# Mutating a nanobody against a putative nickel-responsive regulator

The target was a putative nickel-responsive regulator from Methanosarcinales.

Target sequence: MTNELARIGITLPNDLLAHFDEAIINNGHASRSDAIRDALRRYIQYHEWMNDVKGERIGIFEIVYNPVKKGLPAIIEKIIFESNEILLSSMRVHITSDYYMRILVLRGDGEHLVKLAEQLTAQKGVIHVKINTVNFCE

Starting nanobody, numbered sequentially along its chain: EVQLVESGGGLVQPGGSLTLSCAASGFTVSDYYMAWYRQAPGKKRELVAAINDEGIIAYMDSVKGRFTISRDNAKNSVYLQMNSLRAEDTAVYYCARGPGGELVFDSWGQGTLVTVSS

The two are predicted to dock like this:
């Protein structure tokens, strides 16, 4: 199998490209092409995960949010409450007065887990949502 | 020894009201996630209402505005005030405890039957 290189042209906003070039330097990439190839692999991997999460999975959620945003703690609890049937474990970590972390372990359909992560990400005051899925079946 | 004892169930007419009580022993209710579940015949158990250790409350949509969960730390008890009862609220209601302020429950009561019938 040959690994022939393809050439493509793209156009980008100037400020996006400037930030990308800074990230290339800071992360030690050898070139723009090297960094773009890495970014494309990660994009493909992420979407292959999304398409391959059908069926039951174990999901590990990392949720970082600002607890002083009015109503946000209650919104977070309501979303978790609505997912109670699939919730295996939960942990709350008070990082600072401005940053709480919630760690959830869920067992459910992979498409449901992805939609839950998207729902949490969409909440104003949620800073970070990371999901990792594990296919835990023998 | 952890114990949860539900009481206050009974037969009530549609539109009526009922207060369920959960008396807890062996732990302090305000340190835990406390919840009411219900199970109707032939249906899955469903989470009705919950109050966490920080006092944050959540309800299932169909009971919001009609049911109120509360706790009384002096009596080490959790309550469910049920108003505007409907036939679909007929179920056995269970009190549950979640350790460490988590919505993952490790202990349950024996249940109290609520029947809403004309």
């Amino acid at each position: 199998m040959t690994n022939e290189l393809a050439r493509i042209g793209i156009t980008l906003p100037n400020d996006l490209l400037a930030h990308f070039d800074e990230a290339i330097i800071n992360n030690g990439h050898a070139s723009r092409s090297d960094a773009i190839r890495d970014a494309l692999r990660r994009y493909i991997q992420y979407h292959e995960w999304m398409n391959d999460v059908k069926g039951e999975r174990i999901g590990i959620f990392e949720i970082v949010y600002n607890p002083v945003k009015k109503g946000l703690p209650a919104i977070i609890e309501k979303i978790i409450f609505e997912s109670n049937e699939i919730l295996l474990s939960s942990m709350r970590v008070h990082i600072t007065s401005d940053y709480y972390m919630r760690i959830l372990v869920l067992r459910g359909d992979g498409e449901h887990l992805v939609k839950l992560a998207e729902q949490l990400t969409a909440q104003k005051g949620v800073i970070h949502v990371k999901i990792n899925t594990v296919n835990f079946c023998e | 020894e952890v114990q949860l004892v539900e009481s206050g169930g009974g037969l009530v007419q549609p539109g009526g009201s009922l207060t369920l009580s959960c008396a807890a022993s062996g732990f302090t209710v305000s340190d835990y996630y406390m919840a009411w579940y219900r199970q109707a015949p032939g249906k899955k158990r469903e989470l009705v209402a919950a109050i966490n250790d920080e006092g944050i409350i959540a309800y299932m949509d169909s009971v919001k505005g009609r049911f109120t969960i509360s706790r009384d730390n002096a009596k080490n008890s959790v309550y469910l005030q049920m108003n505007s009862l409907r036939a679909e609220d007929t179920a056995v209601y269970y009190c549950a405890r979640g350790p460490g302020g988590e919505l993952v429950f490790d202990s349950w009561g024996q249940g109290t039957l609520v029947t809403v019938s004309s």

All structures and outcomes described here were computed, and none was measured.

## Step 1: E102S and L103I

This CDR3 pair left predicted binding about level, so the start remained the running best. Binder S102 rested against target S90 as the glutamate had, suggesting that the charge was dispensable. Binder I103 kept leucine's contacts with target I80, F81 and L87 and also reached N84, without evident benefit.

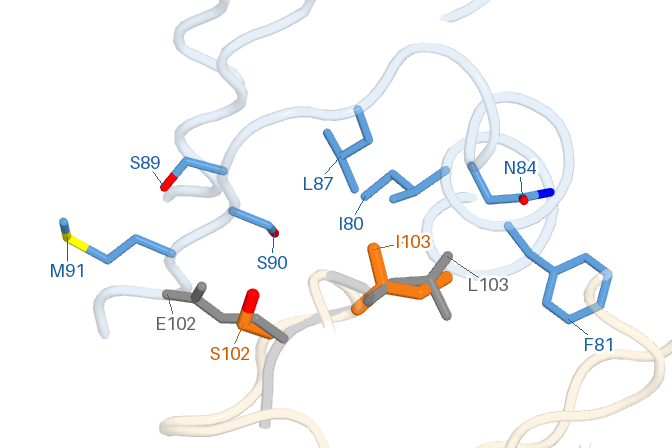
L103I and E102S near target I80, F81, L87 and S90, with old side chains gray, new ones orange and target residues blue. Here and below, any dashes link polar atoms that lie close in one sampled model; some don't hold up in repeat predictions, and the text doesn't count them.

## Step 2: Y59I and V104T

The prediction here was reduced binding. Binder Y59 had only grazed target K78 and F81, while binder V104 lay along target L87, L88 and S89. Threonine's hydroxyl may have suited that partly hydrophobic stretch less well, but the variant had no reliable pose to check.

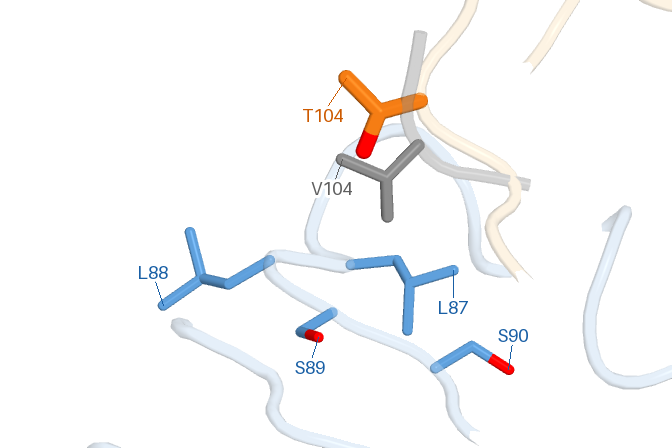
V104T beside target L87, L88, S89 and S90.

## Step 3: N52K and V104Y

These mutations made a far worse predicted binder, which could not be placed with confidence. Binder N52 had brushed target E77 and R92, so a lysine would have faced both charges. Tyrosine may also have been too bulky for the valine's place along target L87 to S89.

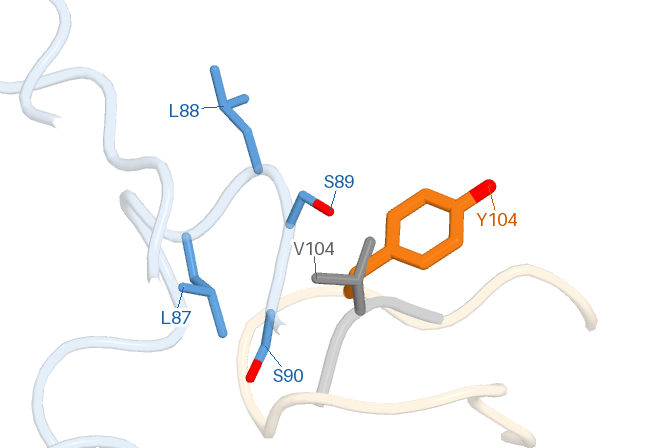
V104Y, laid onto the earlier design's pose, beside target L87 to S90.

## Step 4: N52T and A58L

For this CDR2 variant, predicted affinity rose sharply, and it became the running best. Binder T52 settled against target E77, which asparagine had hardly reached. Binder A58 had touched only target F81, whereas leucine spanned E77, K78 and F81, plausibly burying more of that helix.

Binder Y33, already hydrogen-bonded to target E77, gained a bond to target R92. Binder E54 stopped packing against that arginine, and binder D61 lost its salt bridge to target K78. Closer packing probably outweighed these losses, though neither mutation was tested alone.

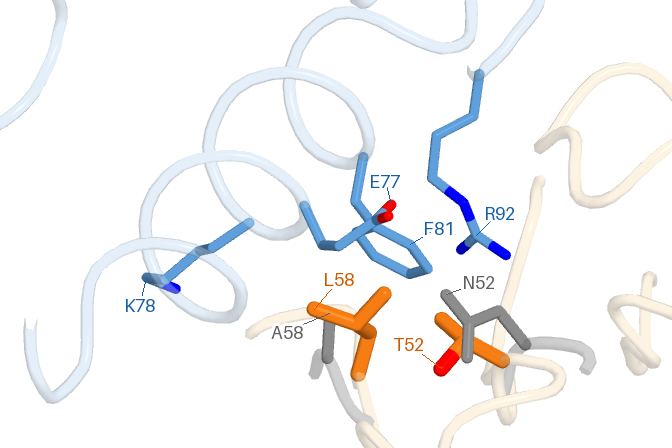
A58L and N52T with target E77, K78, F81 and R92.

## Step 5: Y33L and E54S

Modelled affinity was greatly diminished versus the running best, and no dependable pose emerged. Binder Y33, in CDR1, had linked target E77 and R92 through hydrogen bonds that a leucine side chain cannot form. Serine may also have been too short to keep binder E54's bond to target Y100.

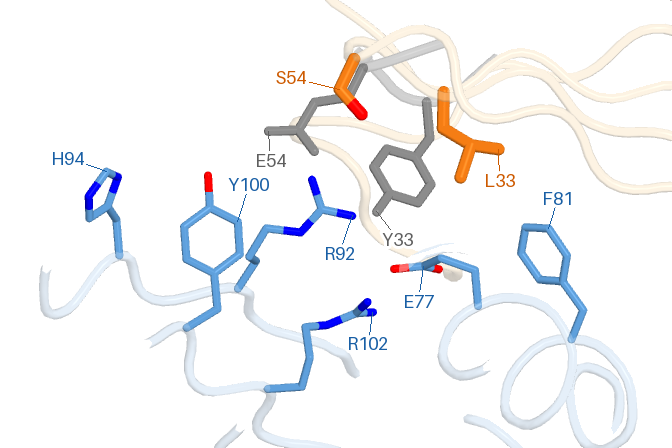
Y33L and E54S near target E77, R92 and Y100.

## Step 6: I57T, G98A and E102S

Predicted binding moved upward, and all three mutations entered the running best. Binder positions 57 and 98 had no lasting target contact before or after. Binder E102 had leaned on target S90 and M91, and serine kept only S90. These contacts did not explain the gain.

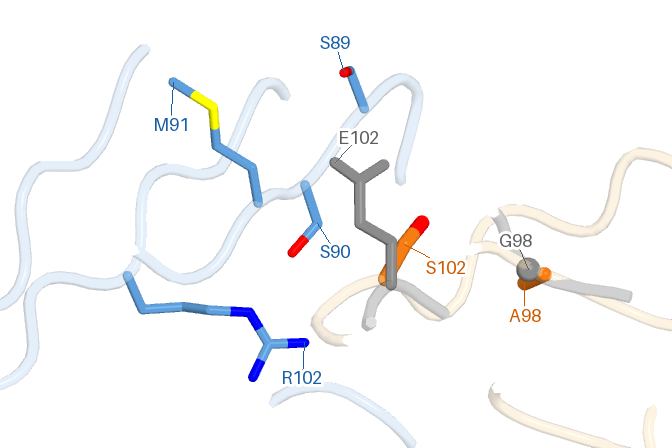
E102S and G98A with target S89, S90, M91 and R102.

## Step 7: Y33P and S102N

The computed verdict was much weaker binding. Proline at binder position 33 gave up the tyrosine's bonds to target E77 and R92. Binder N102 hydrogen-bonded to the backbone of target S90, and the backbone of binder L103 gained a bond to that serine, but binder G101 lost its own. The new bonds apparently could not repay the losses.

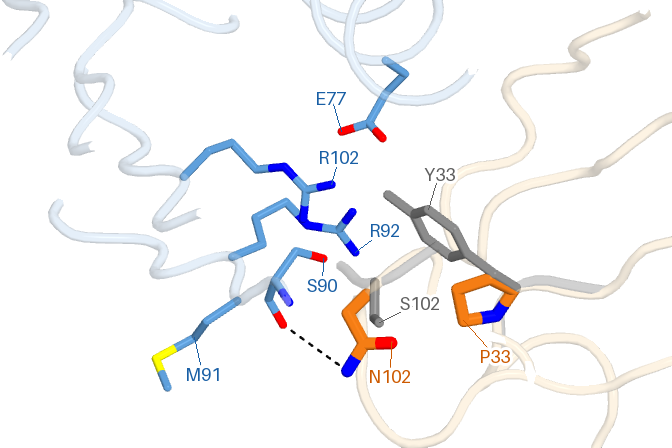
S102N and Y33P near target E77, S90 and R92.

## Step 8: Y33A and D53R

This pair gave a far poorer predicted binder, with an uncertain pose. Alanine removed the ring and hydroxyl that had engaged target E77 and R92. Binder D53 had formed a salt bridge with that same R92, so arginine probably turned attraction into repulsion.

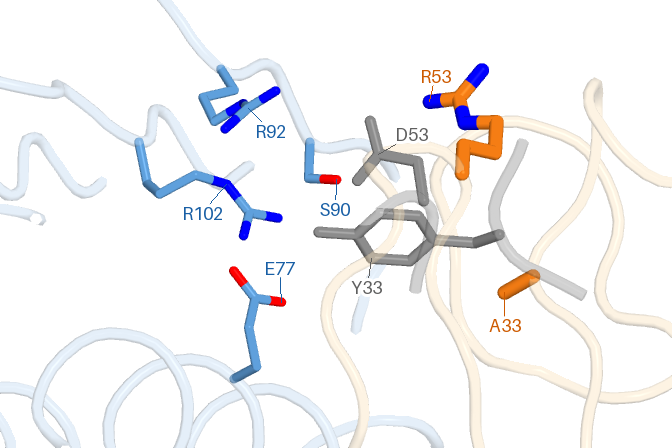
Y33A and D53R with target E77, S90, R92 and R102.

## Step 9: G101L and S102H

Expected affinity fell steeply relative to the running best. The backbone of binder G101 had hydrogen-bonded to target S90 and R102, while leucine merely skimmed target S90 and R92. Binder H102 still rested on target S90. Glycine's small size and flexibility may have let the loop approach the strands, although the histidine could also have contributed to the drop.

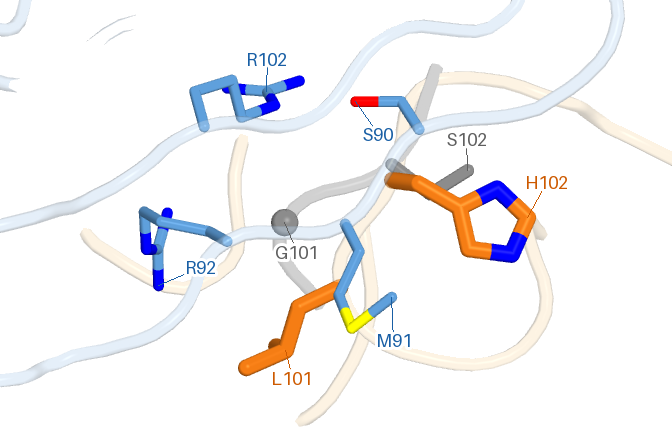
G101L and S102H beside target S90, M91, R92 and R102.

## Step 10: A98G and G100P

Modelled affinity improved, making this the running best, with glycine restored at binder position 98. That position still had no steady contact, and binder P100 made only a new, glancing contact with target R92. Proline may have stiffened CDR3 in a useful shape, but the contacts offered no clear cause. The gain came despite binder D61 lying near the like-charged target E82.

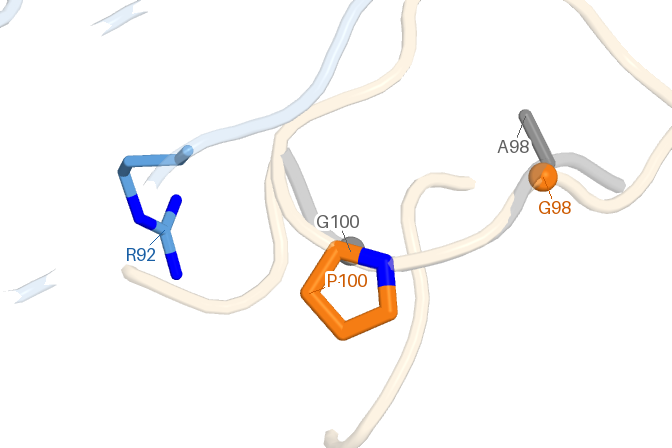
G100P and A98G with target R92.

## Step 11: Y33R, L58H and V104I

Predicted binding went sharply downward, leaving no trustworthy pose. Arginine replaced the tyrosine bonded to target E77 and R92, and may have been repelled by the latter. Histidine brought polarity where leucine had covered target E77, K78 and F81, and isoleucine added bulk beside target L87 to S89. Their effects could not be separated.

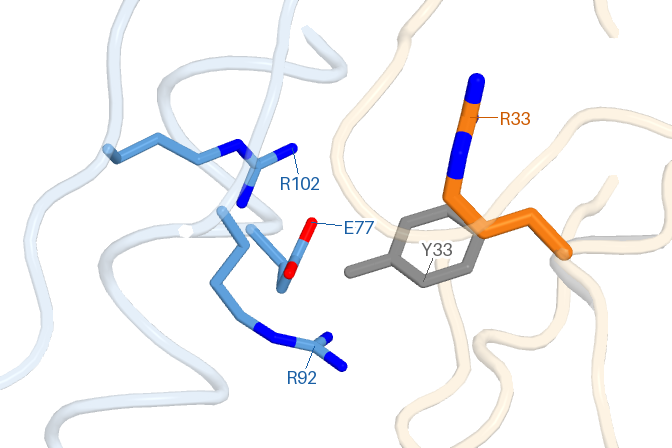
Y33R, laid onto the earlier design's pose, near target E77, R92 and R102.

## Step 12: L58F and L103W

The prediction for these two aromatics was greatly reduced binding. Binder F58 kept leucine's partners, while binder W103 retained target I80 and F81, reached L87 and hydrogen-bonded to E77. However, binder Y33 lost its bond to target R92, and binder L47 and A50 parted from target N84 and F81, respectively. The larger rings may have pushed neighbouring contacts apart.

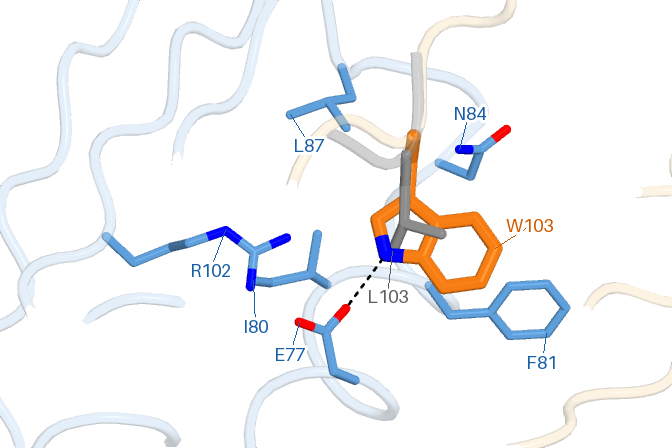
L103W among target E77, I80, F81, N84 and L87.

## Step 13: D53Y and G101Q

The result was a far worse predicted binder whose placement was unresolved. Tyrosine removed the charge that had paired with target R92. Glutamine added a side chain where glycine's backbone had bonded to target S90 and R102, possibly obstructing the close approach proposed in step 9.

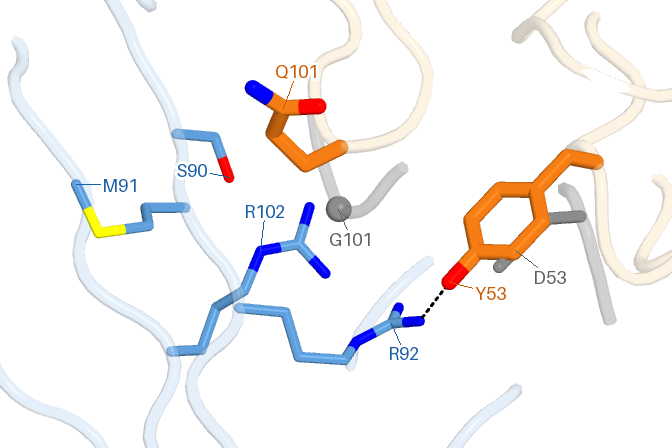
G101Q and D53Y near target S90, M91, R92 and R102.

## Step 14: T52N and L103I

For this variant, computed affinity fell far below the running best. Binder N52 again only brushed target E77 and R92, and binder Y33 lost both its packing on the former and its bond to the latter. Binder I103 kept target F81 but traded I80 for L87. Together with step 4, this suggested that threonine helped position the tyrosine, though no variant isolated it.

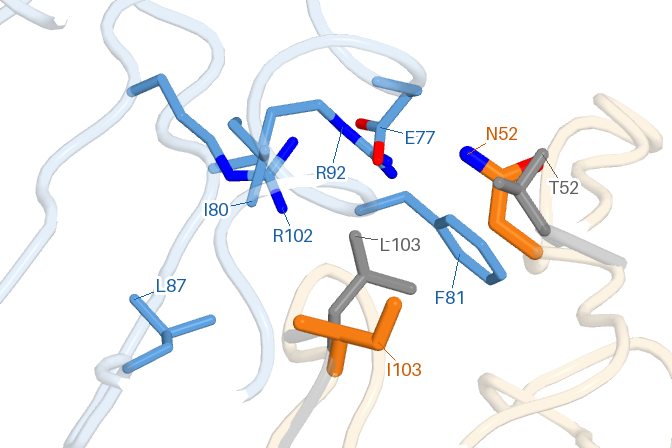
L103I and T52N with target E77, I80, F81, L87 and R92.

## Step 15: Y33N and L103F

Predicted affinity was diminished versus the running best. Binder F103 preserved leucine's contacts with target I80 and F81, but binder N33 held no steady contact. Although polar, asparagine was probably too short to link target E77 and R92. A regained salt bridge between binder E54 and target R92 did not rescue the variant.

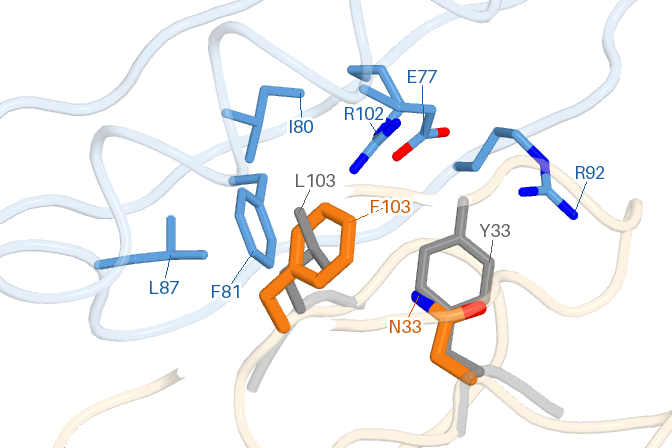
L103F and Y33N near target E77, I80, F81 and R92.

## Step 16: Y59E and V104E

Modelled binding moved downward, and the running best was kept. Binder position 59 only grazed target F81 with either side chain. Binder E104 hydrogen-bonded to target S89 but gave up valine's contacts with L87 and L88, while binder L103 slipped off target I80. A polar bond seemed a poor exchange for that packing.

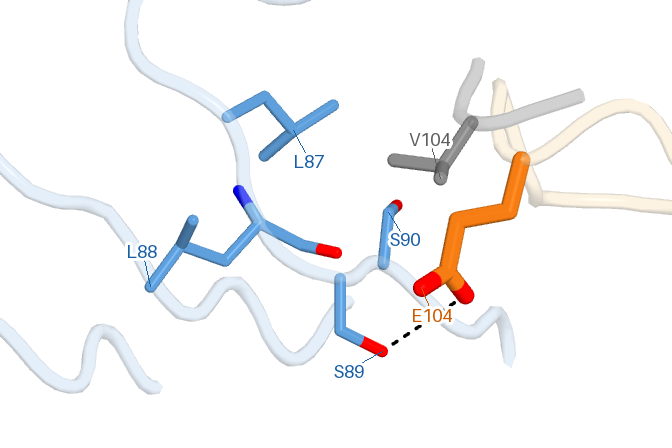
V104E beside target L87, L88, S89 and S90.

## The overall best

The design from step 10 ranked highest and was predicted to bind far better than the start. It carried N52T, I57T, A58L, G100P and E102S, and its interface was modelled with confidence.

Final sequence: EVQLVESGGGLVQPGGSLTLSCAASGFTVSDYYMAWYRQAPGKKRELVAAITDEGITLYMDSVKGRFTISRDNAKNSVYLQMNSLRAEDTAVYYCARGPPGSLVFDSWGQGTLVTVSS

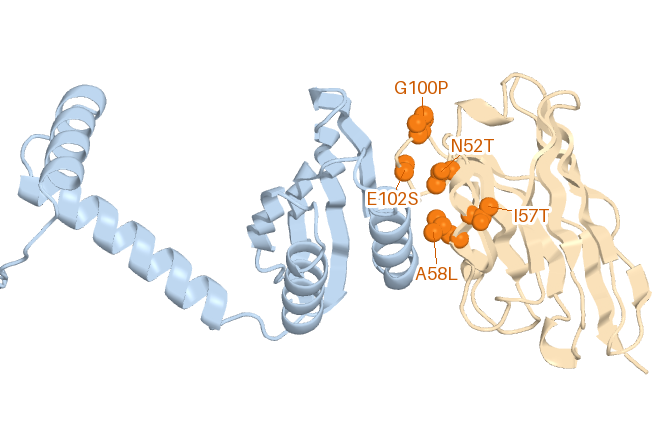
The whole final complex, with the target pale blue, the binder pale orange and side chains that differ from the start as orange spheres.

## What the predictions favored

On the target's helical surface, the predictions favored medium-sized aliphatic side chains: binder L58 across target E77, K78 and F81, and binder L103 against target I80 and F81. Binder L47, A50 and I56 added further packing but were never varied.

Around the target's charged E77 and R92, they favored binder Y33 linking the two, a compact T52 against the glutamate and an acidic D53 paired with the arginine. Along the target's strands, they favored glycine at binder position 101 for backbone hydrogen bonds and valine at 104 for packing. A small serine sufficed at binder position 102, and proline at 100 accompanied a gain.

The changes to avoid were replacing binder Y33, D53, G101 or V104, or enlarging both L58 and L103 into aromatics. Every such variant had weaker predicted binding, although each carried several mutations, so individual blame remained an inference. New hydrogen bonds and salt bridges repeatedly failed to compensate when these central contacts were disturbed.